# Side-chain changes in an antibody Fv against a bacterial imine deaminase

The target was a bacterial reactive intermediate/imine deaminase.

Target sequence: MHTKIHSDKAPAALGPYSQGISTTNRLYISGQLGVDAATGKMPDEFAEQAALVMRNIGFILAEAGFEFKDIVKTTIFLSSMENFGVINEIYGAYFTEHKPARSCFEVGRLPKDAKVEIEVIAEK

Starting Fv, numbered sequentially along each chain: VH: EVQLVQSGAEVKKPGESLKISCKGSGYNFANSAIGWVRQMPGKGLEWMGDIYLPFNKITYSEKFKVQVTISADKSISTAYLQWSSLKASDTAMYYCARRFKDGGLFVTAAFDYWGQGTLVTVSS VL: DIVMTQTPLSLSVTPGQPASISCRSSQSLLFYEPITGVHWYLQKPGQSPQLLIYKVSNRFSGVPDRFSGSGSGTDFTLKISRVEAEDVGVYYCSQSLIFKSTFGQGTKVEIK

Predicted starting complex, target first:
């Protein structure tokens, strides 16, 4: 059984994808951008975008009954590897005991010219 | 013992440049963060900006980001605050302070050790 | 920028009596708790500021246990269970979020 996951607190899916898809014990979260769902805006600064990415992931996790400790894999897309130290500070604050498997790399361009996008797989 | 020693008091005229220093000792300076805090005569504390040395990030308060430059020289364990053109309104005490890591992250850190302050007086 | 608002701005206390200082943020810090901190500092007359409480409720090393911090969301409090003469000075709250910080206006504490 596959269930669509949607949180009104996270940016709506504006394309051919869902915010998340859950199975019996897994959750797949589409790559999140640093968009504030309440205002529809994405701040210019990297650290602000990264914080909103993590917040949006949190809203989708909560909607599906998952927690950050359930995340087993993340992929971090950066517009510049110059932000590697900053993303580690912000992202790392959400993973104290359990750290997911991770890929992090620089990409040519992200949707909305974002500076960061993070996709997530969680499992219970 | 952790110490932050600042350069001595300065008396300047409007339009002159100035660079004040903060030398750290008793800890790994290159793996640290230093913030600058202004206190105008009879007024409260104002955060100006930080330098995060491990990942070369400088963050400014919006108020100060076009007024001052923050920098550091890791080889001599020294952070700097610099003006290209002083104004009379820059008359204040300037403190440097170290960000206290808790759990290995700077993003939530308080200021645990403070320098003695550098009094800057700008008058005609 | 997040504004931190302290009340009261001035406090006159009889020695041995409790004191309480409130700090309110202009927006809730709840959804950013892993990447935010609220801290308290004391600046004694003629001295540099010193850290008292970090991350809401943690006493810094060497700080007496008569100092305690609490709060969440928008409302944060510093309490001094029994004010002593050495506690005079200006108390500041601050927040740190996303590599930026702001200080409250300060609360001057005096002995009656």
């Amino acid at each position: 059984m596959h269930t669509k996951i949607h949180s009104d607190k996270a940016p709506a899916a504006l394309g051919p994808y869902s915010q998340g898809i859950s199975t019996t014990n897994r959750l797949y979260i589409s790559g999140q951008l640093g968009v504030d769902a309440a205002t529809g805006k994405m701040p210019d600064e990297f650290a602000e975008q990264a914080a909103l990415v993590m917040r949006n992931i949190g809203f989708i996790l909560a909607e599906a009954g998952f927690e950050f400790k359930d995340i087993v894999k993340t992929t971090i897309f950066l517009s510049s590897m110059e932000n590697f130290g900053v993303i580690n500070e912000i992202y790392g604050a959400y993973f104290t005991e359990h750290k997911p498997a991770r890929s992090c790399f620089e990409v040519g361009r992200l949707p909305k010219d974002a500076k960061v996008e993070i996709e997530v797989i969680a499992e219970k | 013992e952790v110490q932050l020693v600042q350069s001595g008091a300065e008396v300047k005229k409007p339009g002159e440049s100035l660079k004040i220093s903060c030398k750290g000792s008793g800890y790994n300076f290159a793996n640290s963060a230093i913030g600058w805090v202004r206190q105008m005569p009879g007024k409260g504390l104002e955060w100006m900006g930080d330098i995060y040395l491990p990942f070369n990030k400088i963050t400014y308060s919006e108020k100060f980001k076009v007024q001052v430059t923050i920098s550091a020289d890791k080889s001599i364990s020294t952070a700097y605050l610099q003006w290209s053109s002083l104004k009379a309104s820059d008359t204040a005490m300037y403190y440097c302070a170290r960000r206290f890591k808790d759990g290995g992250l700077f993003v939530t850190a308080a200021f645990d050790y403070w320098g003695q302050g550098t009094l800057v007086t700008v008058s005609s | 920028d997040i504004v931190m608002t302290q009340t009261p701005l001035s406090l006159s206390v009889t020695p041995g009596q409790p004191a309480s200082i409130s700090c309110r943020s202009s927006q809730s810090l709840l959804f950013y708790e892993p990447i935010t901190g609220v801290h308290w500092y004391l600046q004694k007359p003629g001295q540099s500021p010193q850290l008292l409480i970090y991350k809401v409720s943690n006493r810094f090393s060497g700080v007496p246990d008569r100092f305690s911090g609490s709060g969440s969301g928008t409302d944060f409090t510093l309490k001094i269970s029994r004010v002593e003469a050495e506690d005079v000075g200006v108390y500041y709250c601050s927040q740190s979020l996303i590599f930026k910080s702001t200080f409250g206006q300060g609360t001057k504490v005096e002995i009656k």

Nothing here was measured; all structures and binding effects were computed predictions.

## 1. Heavy-chain L105→I and T108→F, light-chain Y32→P

Together, heavy-chain L105→I and T108→F and light-chain Y32→P greatly weakened predicted binding. In the starting design, heavy-chain L105 in CDR-H3 rested against target E89 and A93, while nearby T108 made no lasting contact. Light-chain Y32 in CDR-L1 lay against target A51 and R55, hydrogen-bonding to the arginine. The mutant could not be placed reliably, and no single change could be blamed. The starting design remained the current lead.

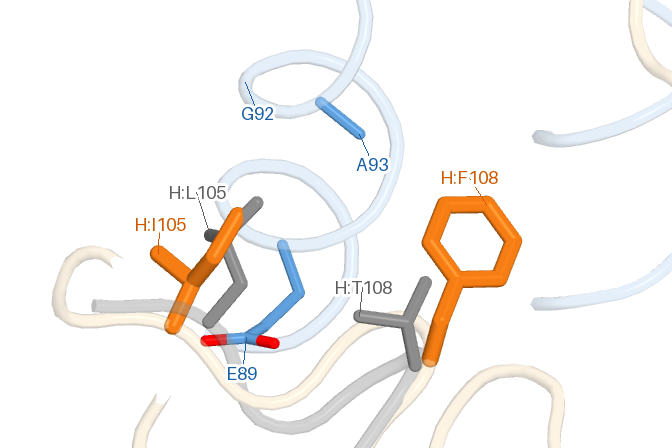
Heavy-chain L105→I and T108→F, laid onto the earlier pose, with old side chains gray, new ones orange and target E89, G92 and A93 blue. These views use one predicted model apiece and draw its polar contacts as dashes; the text counts only contacts that most of the models share.

## 2. Light-chain Y32→Q

Following light-chain Y32→Q, the Fv was predicted to bind much more weakly. Glutamine can hydrogen-bond, but lacks the ring that tyrosine had laid against target A51 and R55. With no dependable pose for the mutant, it was unclear whether losing tyrosine or introducing glutamine did the damage. The change was dropped.

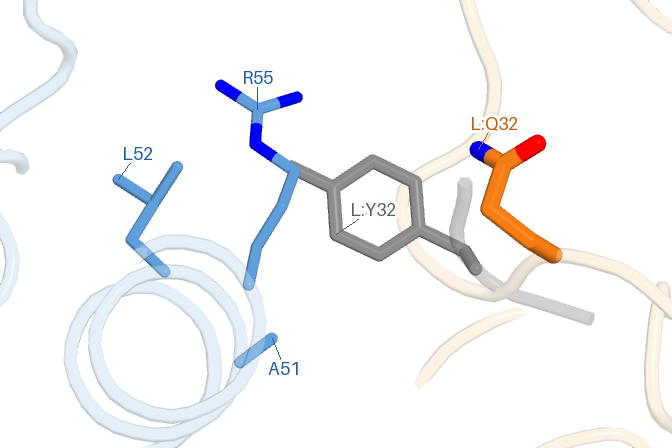
Light-chain Y32→Q beside target A51, L52 and R55.

## 3. Heavy-chain F106→H

For heavy-chain F106→H, the computed verdict was unfavorable. The backbone hydrogen bond from this CDR-H3 position to target E89 survived, but histidine did not reproduce the phenylalanine's packing there. Heavy-chain Y52 gained a hydrogen bond to E89, while heavy-chain F55 lost that glutamate and light-chain F99 lost target V86 and I90. The smaller, more polar ring may have loosened the surrounding aromatic packing, and F106 stayed.

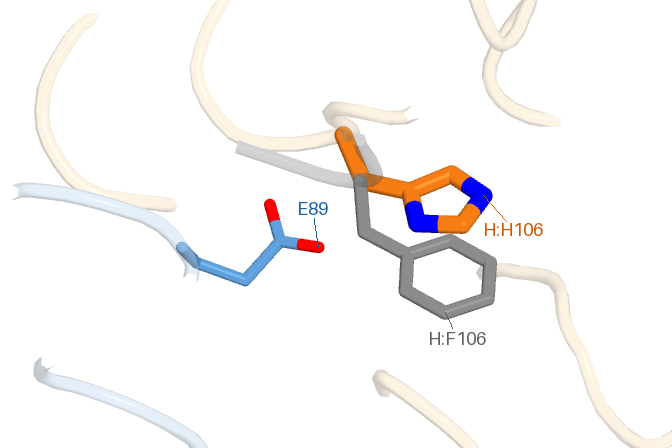
Heavy-chain F106→H next to target E89.

## 4. Light-chain Y32→P

With light-chain Y32→P alone, predicted binding was roughly preserved. Proline gave up target A51 and R55 and sat against A93 and Y94 instead. Light-chain F31 shifted too, from target R55 and F59 to I90 and Y94, so one set of contacts apparently compensated for another. The tyrosine's hydrogen bond was therefore dispensable, and proline alone did not account for the first mutant. The current lead was unchanged.

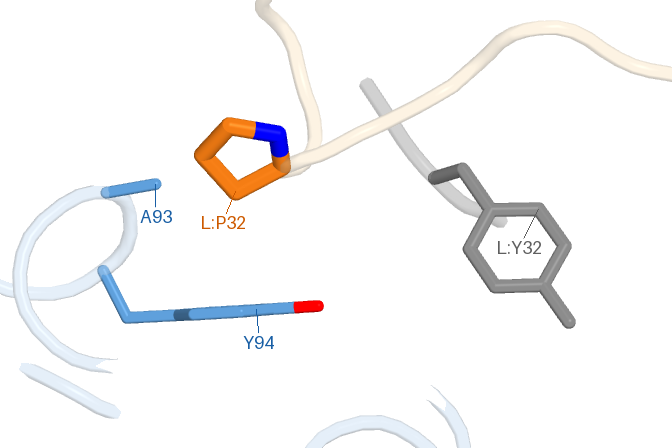
Light-chain Y32→P near target A93 and Y94, with the old binder laid onto the new pose.

## 5. Heavy-chain K57→R, light-chain I98→T and F99→E

Combining heavy-chain K57→R with light-chain I98→T and F99→E sharply weakened modelled binding. Heavy-chain K57 had touched target V86. In CDR-L3, light-chain I98 had covered target A47, E48 and A51, and its neighbor F99 had covered A47, V86, E89 and I90. Polar replacements plausibly suited this largely nonpolar patch poorly, especially a glutamate near target E89, but no trustworthy pose emerged to check that. None was kept.

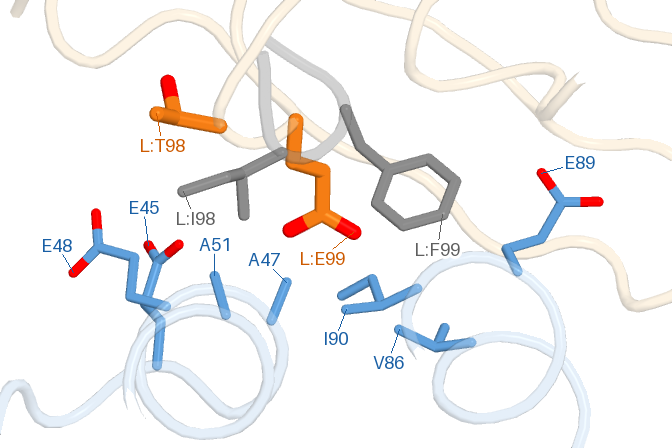
Light-chain F99→E and I98→T, laid onto the earlier pose, among target E45, A47, E48, A51, V86, E89 and I90.

## 6. Light-chain F31→N

After light-chain F31→N, the Fv was expected to bind about as strongly as before. Asparagine met target R55 and F59 just as phenylalanine had, suggesting that this CDR-L1 contact did not require an aromatic ring. The current lead kept F31.

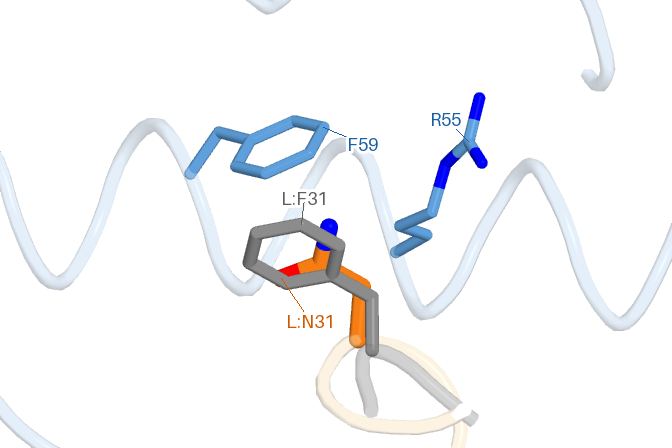
Light-chain F31→N with target R55 and F59.

## 7. Heavy-chain T108→G

For heavy-chain T108→G, the predicted effect on binding was favorable. Neither residue made steady contact with the target, so the benefit appeared indirect. Heavy-chain L105 gained target G92, and both heavy-chain V107 and light-chain I98 reached target I90. In exchange, light-chain Y32, I98 and F99 lost target A51, E48 and I90, respectively. Glycine allows backbone angles that a β-branched threonine resists, and may have let CDR-H3 settle against the helix. This mutant became the current lead.

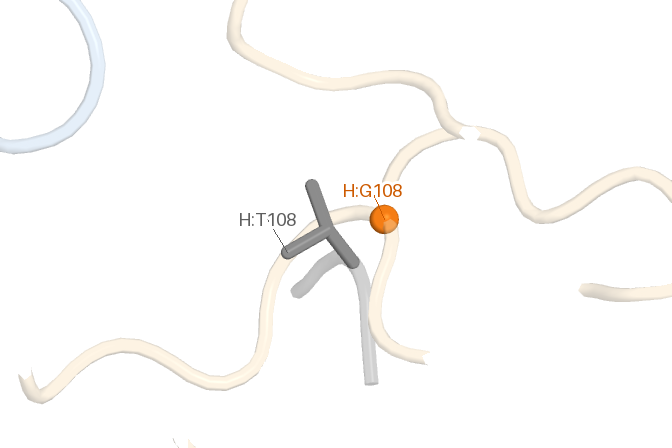
Heavy-chain T108→G, with no target residue close enough to be drawn.

## 8. Heavy-chain F55→K and F106→Y, light-chain P34→V

In the mutant carrying heavy-chain F55→K and F106→Y and light-chain P34→V, predicted binding was diminished. Heavy-chain F55 in CDR-H2 had covered target G85, V86 and E89, whereas lysine found no stable partner despite the nearby acid. Heavy-chain Y106 kept the backbone bond to E89 and added target A47 and V86, and light-chain V34 retained the proline's contacts with target A93 and Y94. Heavy-chain L105 and V107 both lost packing. The missing F55 ring was a reasonable suspect, though untested alone, and the set was discarded.

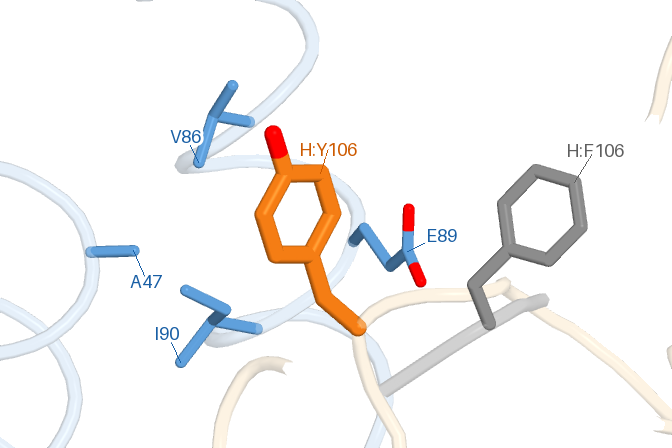
Heavy-chain F106→Y near target A47, V86, E89 and I90, with the old binder laid onto the new pose.

## 9. Heavy-chain V107→A, light-chain F31→L and P34→I

Heavy-chain V107→A with light-chain F31→L and P34→I severely weakened predicted binding. The valine had touched target E89 and I90 and bonded to E89 through its backbone. The phenylalanine had met target R55 and F59, and the proline A93 and Y94. All three replacements were hydrophobic, so shape or loop conformation may have mattered, but the mutant's placement was too uncertain to say. The current lead stood.

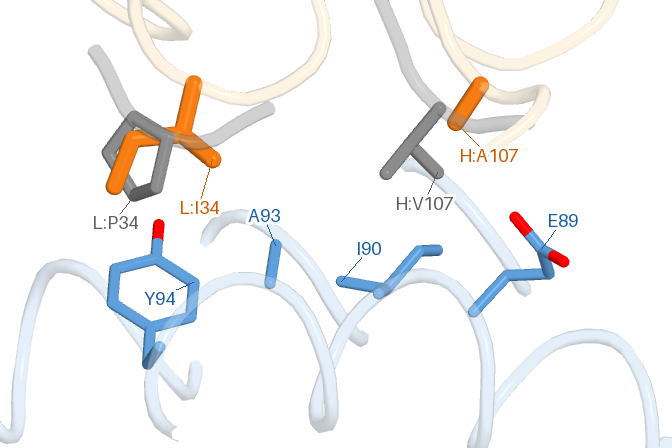
Light-chain P34→I and heavy-chain V107→A with target E89, I90, A93 and Y94.

## 10. Light-chain Y32→S

Following light-chain Y32→S, modelled binding was about as strong as before. Serine lost both the hydrogen bond and the packing with target R55, and light-chain F99 slipped off target A47. Like proline, serine suggested that the tyrosine contributed little overall, although the contacts did not explain why glutamine had fared so badly. The change was not adopted here.

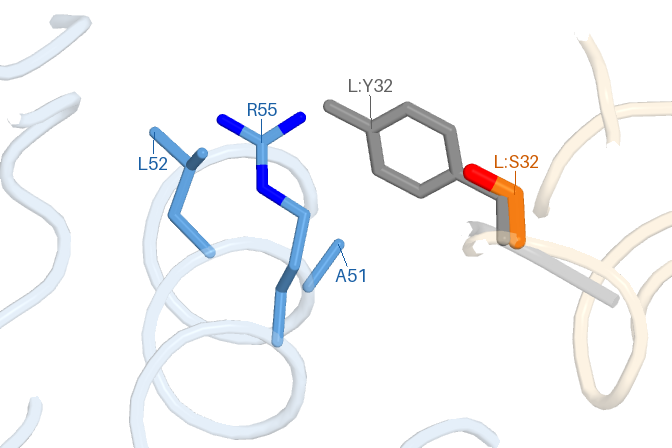
Light-chain Y32→S beside target A51, L52 and R55.

## 11. Heavy-chain F55→M, light-chain F31→R and F99→Y

For heavy-chain F55→M with light-chain F31→R and F99→Y, the computed verdict was strongly unfavorable. Methionine kept target G85 but lost V86 and E89, and the new tyrosine kept V86 and E89 but lost A47. Light-chain R31 formed a salt bridge with target D36, yet brought its positive charge close to target R55, which light-chain Y32 no longer held. Repulsion and thinner packing could both have contributed, and all three changes were dropped.

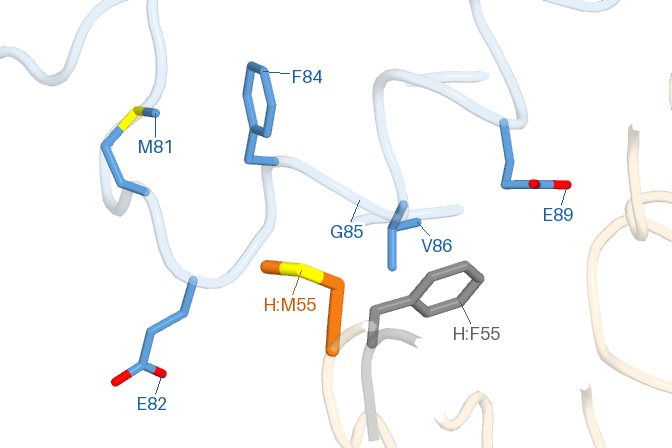
Heavy-chain F55→M with target M81, E82, F84, G85, V86 and E89.

## 12. Heavy-chain F55→Y, L105→R and F106→N

With heavy-chain F55→Y, L105→R and F106→N, predicted binding was reduced. The arginine retained the leucine's contacts with target G92 and A93, formed a salt bridge with E89 and hydrogen-bonded to the backbone of target N88. However, the tyrosine reached only target G85, the asparagine merely grazed E89, and heavy-chain positions 106 and 107 both lost their backbone bonds to it. The new polar contacts, including one from heavy-chain Y52, apparently could not repay those losses. The current lead was retained.

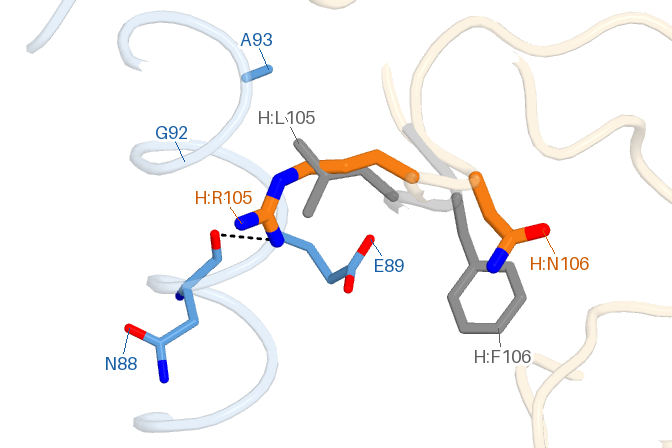
Heavy-chain L105→R and F106→N near target N88, E89, G92 and A93.

## 13. Light-chain F99→N

Light-chain F99→N by itself greatly weakened computed binding. The ring had rested on target A47, V86 and E89, and asparagine held none of them. The losses spread to the heavy chain, where F55 left target V86, F106 lost its packing against E89 and V107 lost its backbone bond. The phenylalanine, which was kept, thus seemed both to cover a nonpolar patch and to support the neighboring loops.

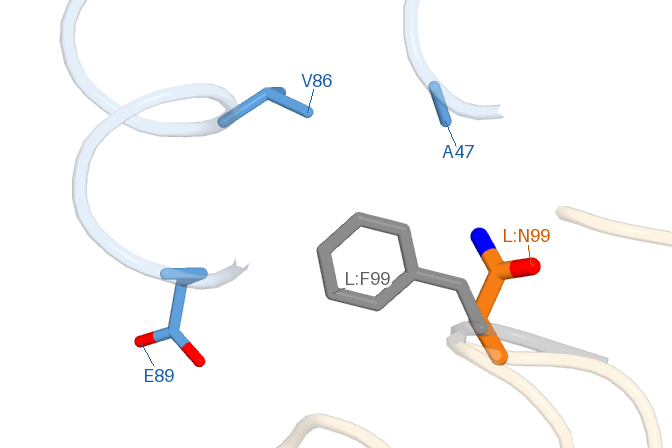
Light-chain F99→N with target A47, V86 and E89.

## 14. Heavy-chain K57→Y

After heavy-chain K57→Y, the Fv was predicted to bind more strongly. In the current lead, this CDR-H2 lysine only brushed target V86, whereas tyrosine packed against it, probably because a broad ring offers valine more nonpolar surface than a flexible, charged chain. Light-chain F99 also regained target I90, and light-chain K100 recovered the salt bridge to target E45 seen in the starting design. The change was carried forward.

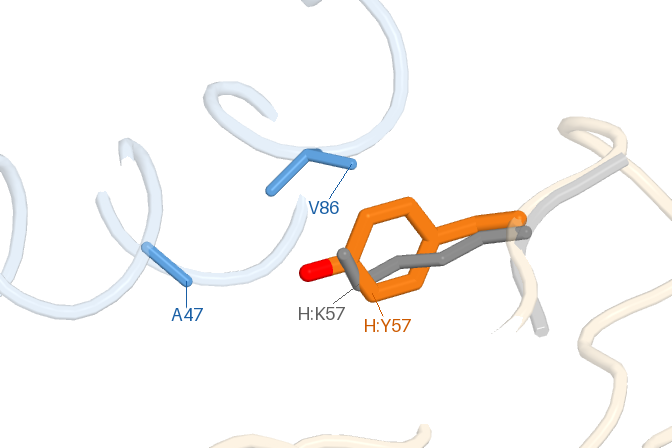
Heavy-chain K57→Y beside target A47 and V86.

## 15. Heavy-chain K101→N, light-chain Y32→S and I98→G

For heavy-chain K101→N with light-chain Y32→S and I98→G, the predicted verdict was favorable. Heavy-chain position 101 made no steady contact before or after. The serine gave up the tyrosine's hold on target A51 and R55 and only skimmed R55 and Y94. The glycine just reached target I90, where isoleucine had covered A47, A51 and I90.

The gains appeared at light-chain F31, which added target G58 and A62 and a backbone hydrogen bond with Y94, as light-chain I35 left Y94. Smaller side chains may have let CDR-L1 reseat, but no one change could be credited, and serine alone had earlier been neutral. All three were kept.

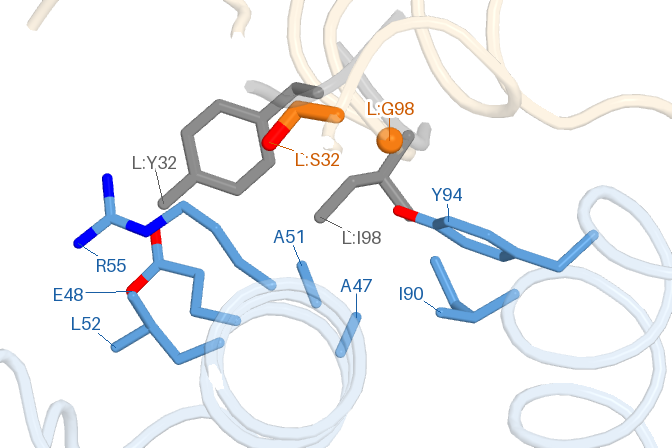
Light-chain Y32→S and I98→G among target A47, E48, A51, L52, R55, I90 and Y94.

## The final design

The last mutant was the best overall, with predicted binding far better than at the start. It carried heavy-chain K57→Y, K101→N and T108→G, and light-chain Y32→S and I98→G.

Final sequence: VH: EVQLVQSGAEVKKPGESLKISCKGSGYNFANSAIGWVRQMPGKGLEWMGDIYLPFNYITYSEKFKVQVTISADKSISTAYLQWSSLKASDTAMYYCARRFNDGGLFVGAAFDYWGQGTLVTVSS VL: DIVMTQTPLSLSVTPGQPASISCRSSQSLLFSEPITGVHWYLQKPGQSPQLLIYKVSNRFSGVPDRFSGSGSGTDFTLKISRVEAEDVGVYYCSQSLGFKSTFGQGTKVEIK

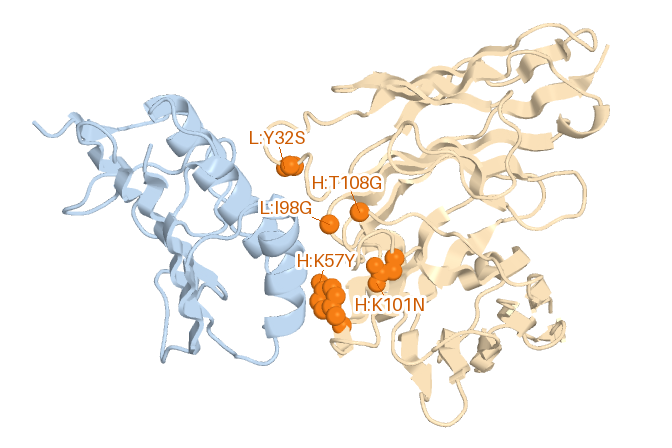
The whole final complex, with the target pale blue, the binder pale orange and side chains that differ from the start as orange spheres.

## What the predictions favored

The confidently modelled final interface centered on the target helix running through G85 to Y94. The predictions favored holding target E89 with backbone hydrogen bonds from heavy-chain F106 and V107, surrounded by nonpolar side chains. Light-chain F99, over target A47, V86, E89 and I90, had the clearest support, and phenylalanine outperformed histidine at heavy-chain 106. Tyrosine suited heavy-chain 57, against target A47 and V86. Heavy-chain F55, L105 and V107 completed the packing, though they were only ever changed in combinations.

Farther out, light-chain F31 covered target R55, G58, F59 and A62, light-chain P34 and I35 added nonpolar contacts, and light-chain K100 supplied a positive charge for target E45 and E48. Glycine was favored at heavy-chain 108, and small residues at light-chain 32 and 98 did well alongside heavy-chain N101.

The predictions argued against polar replacements for light-chain F99 or heavy-chain F106, and against glutamine at light-chain 32. More tentatively, they discouraged placing positive charge beside target R55, or trading the backbone bonds to target E89 for a salt bridge.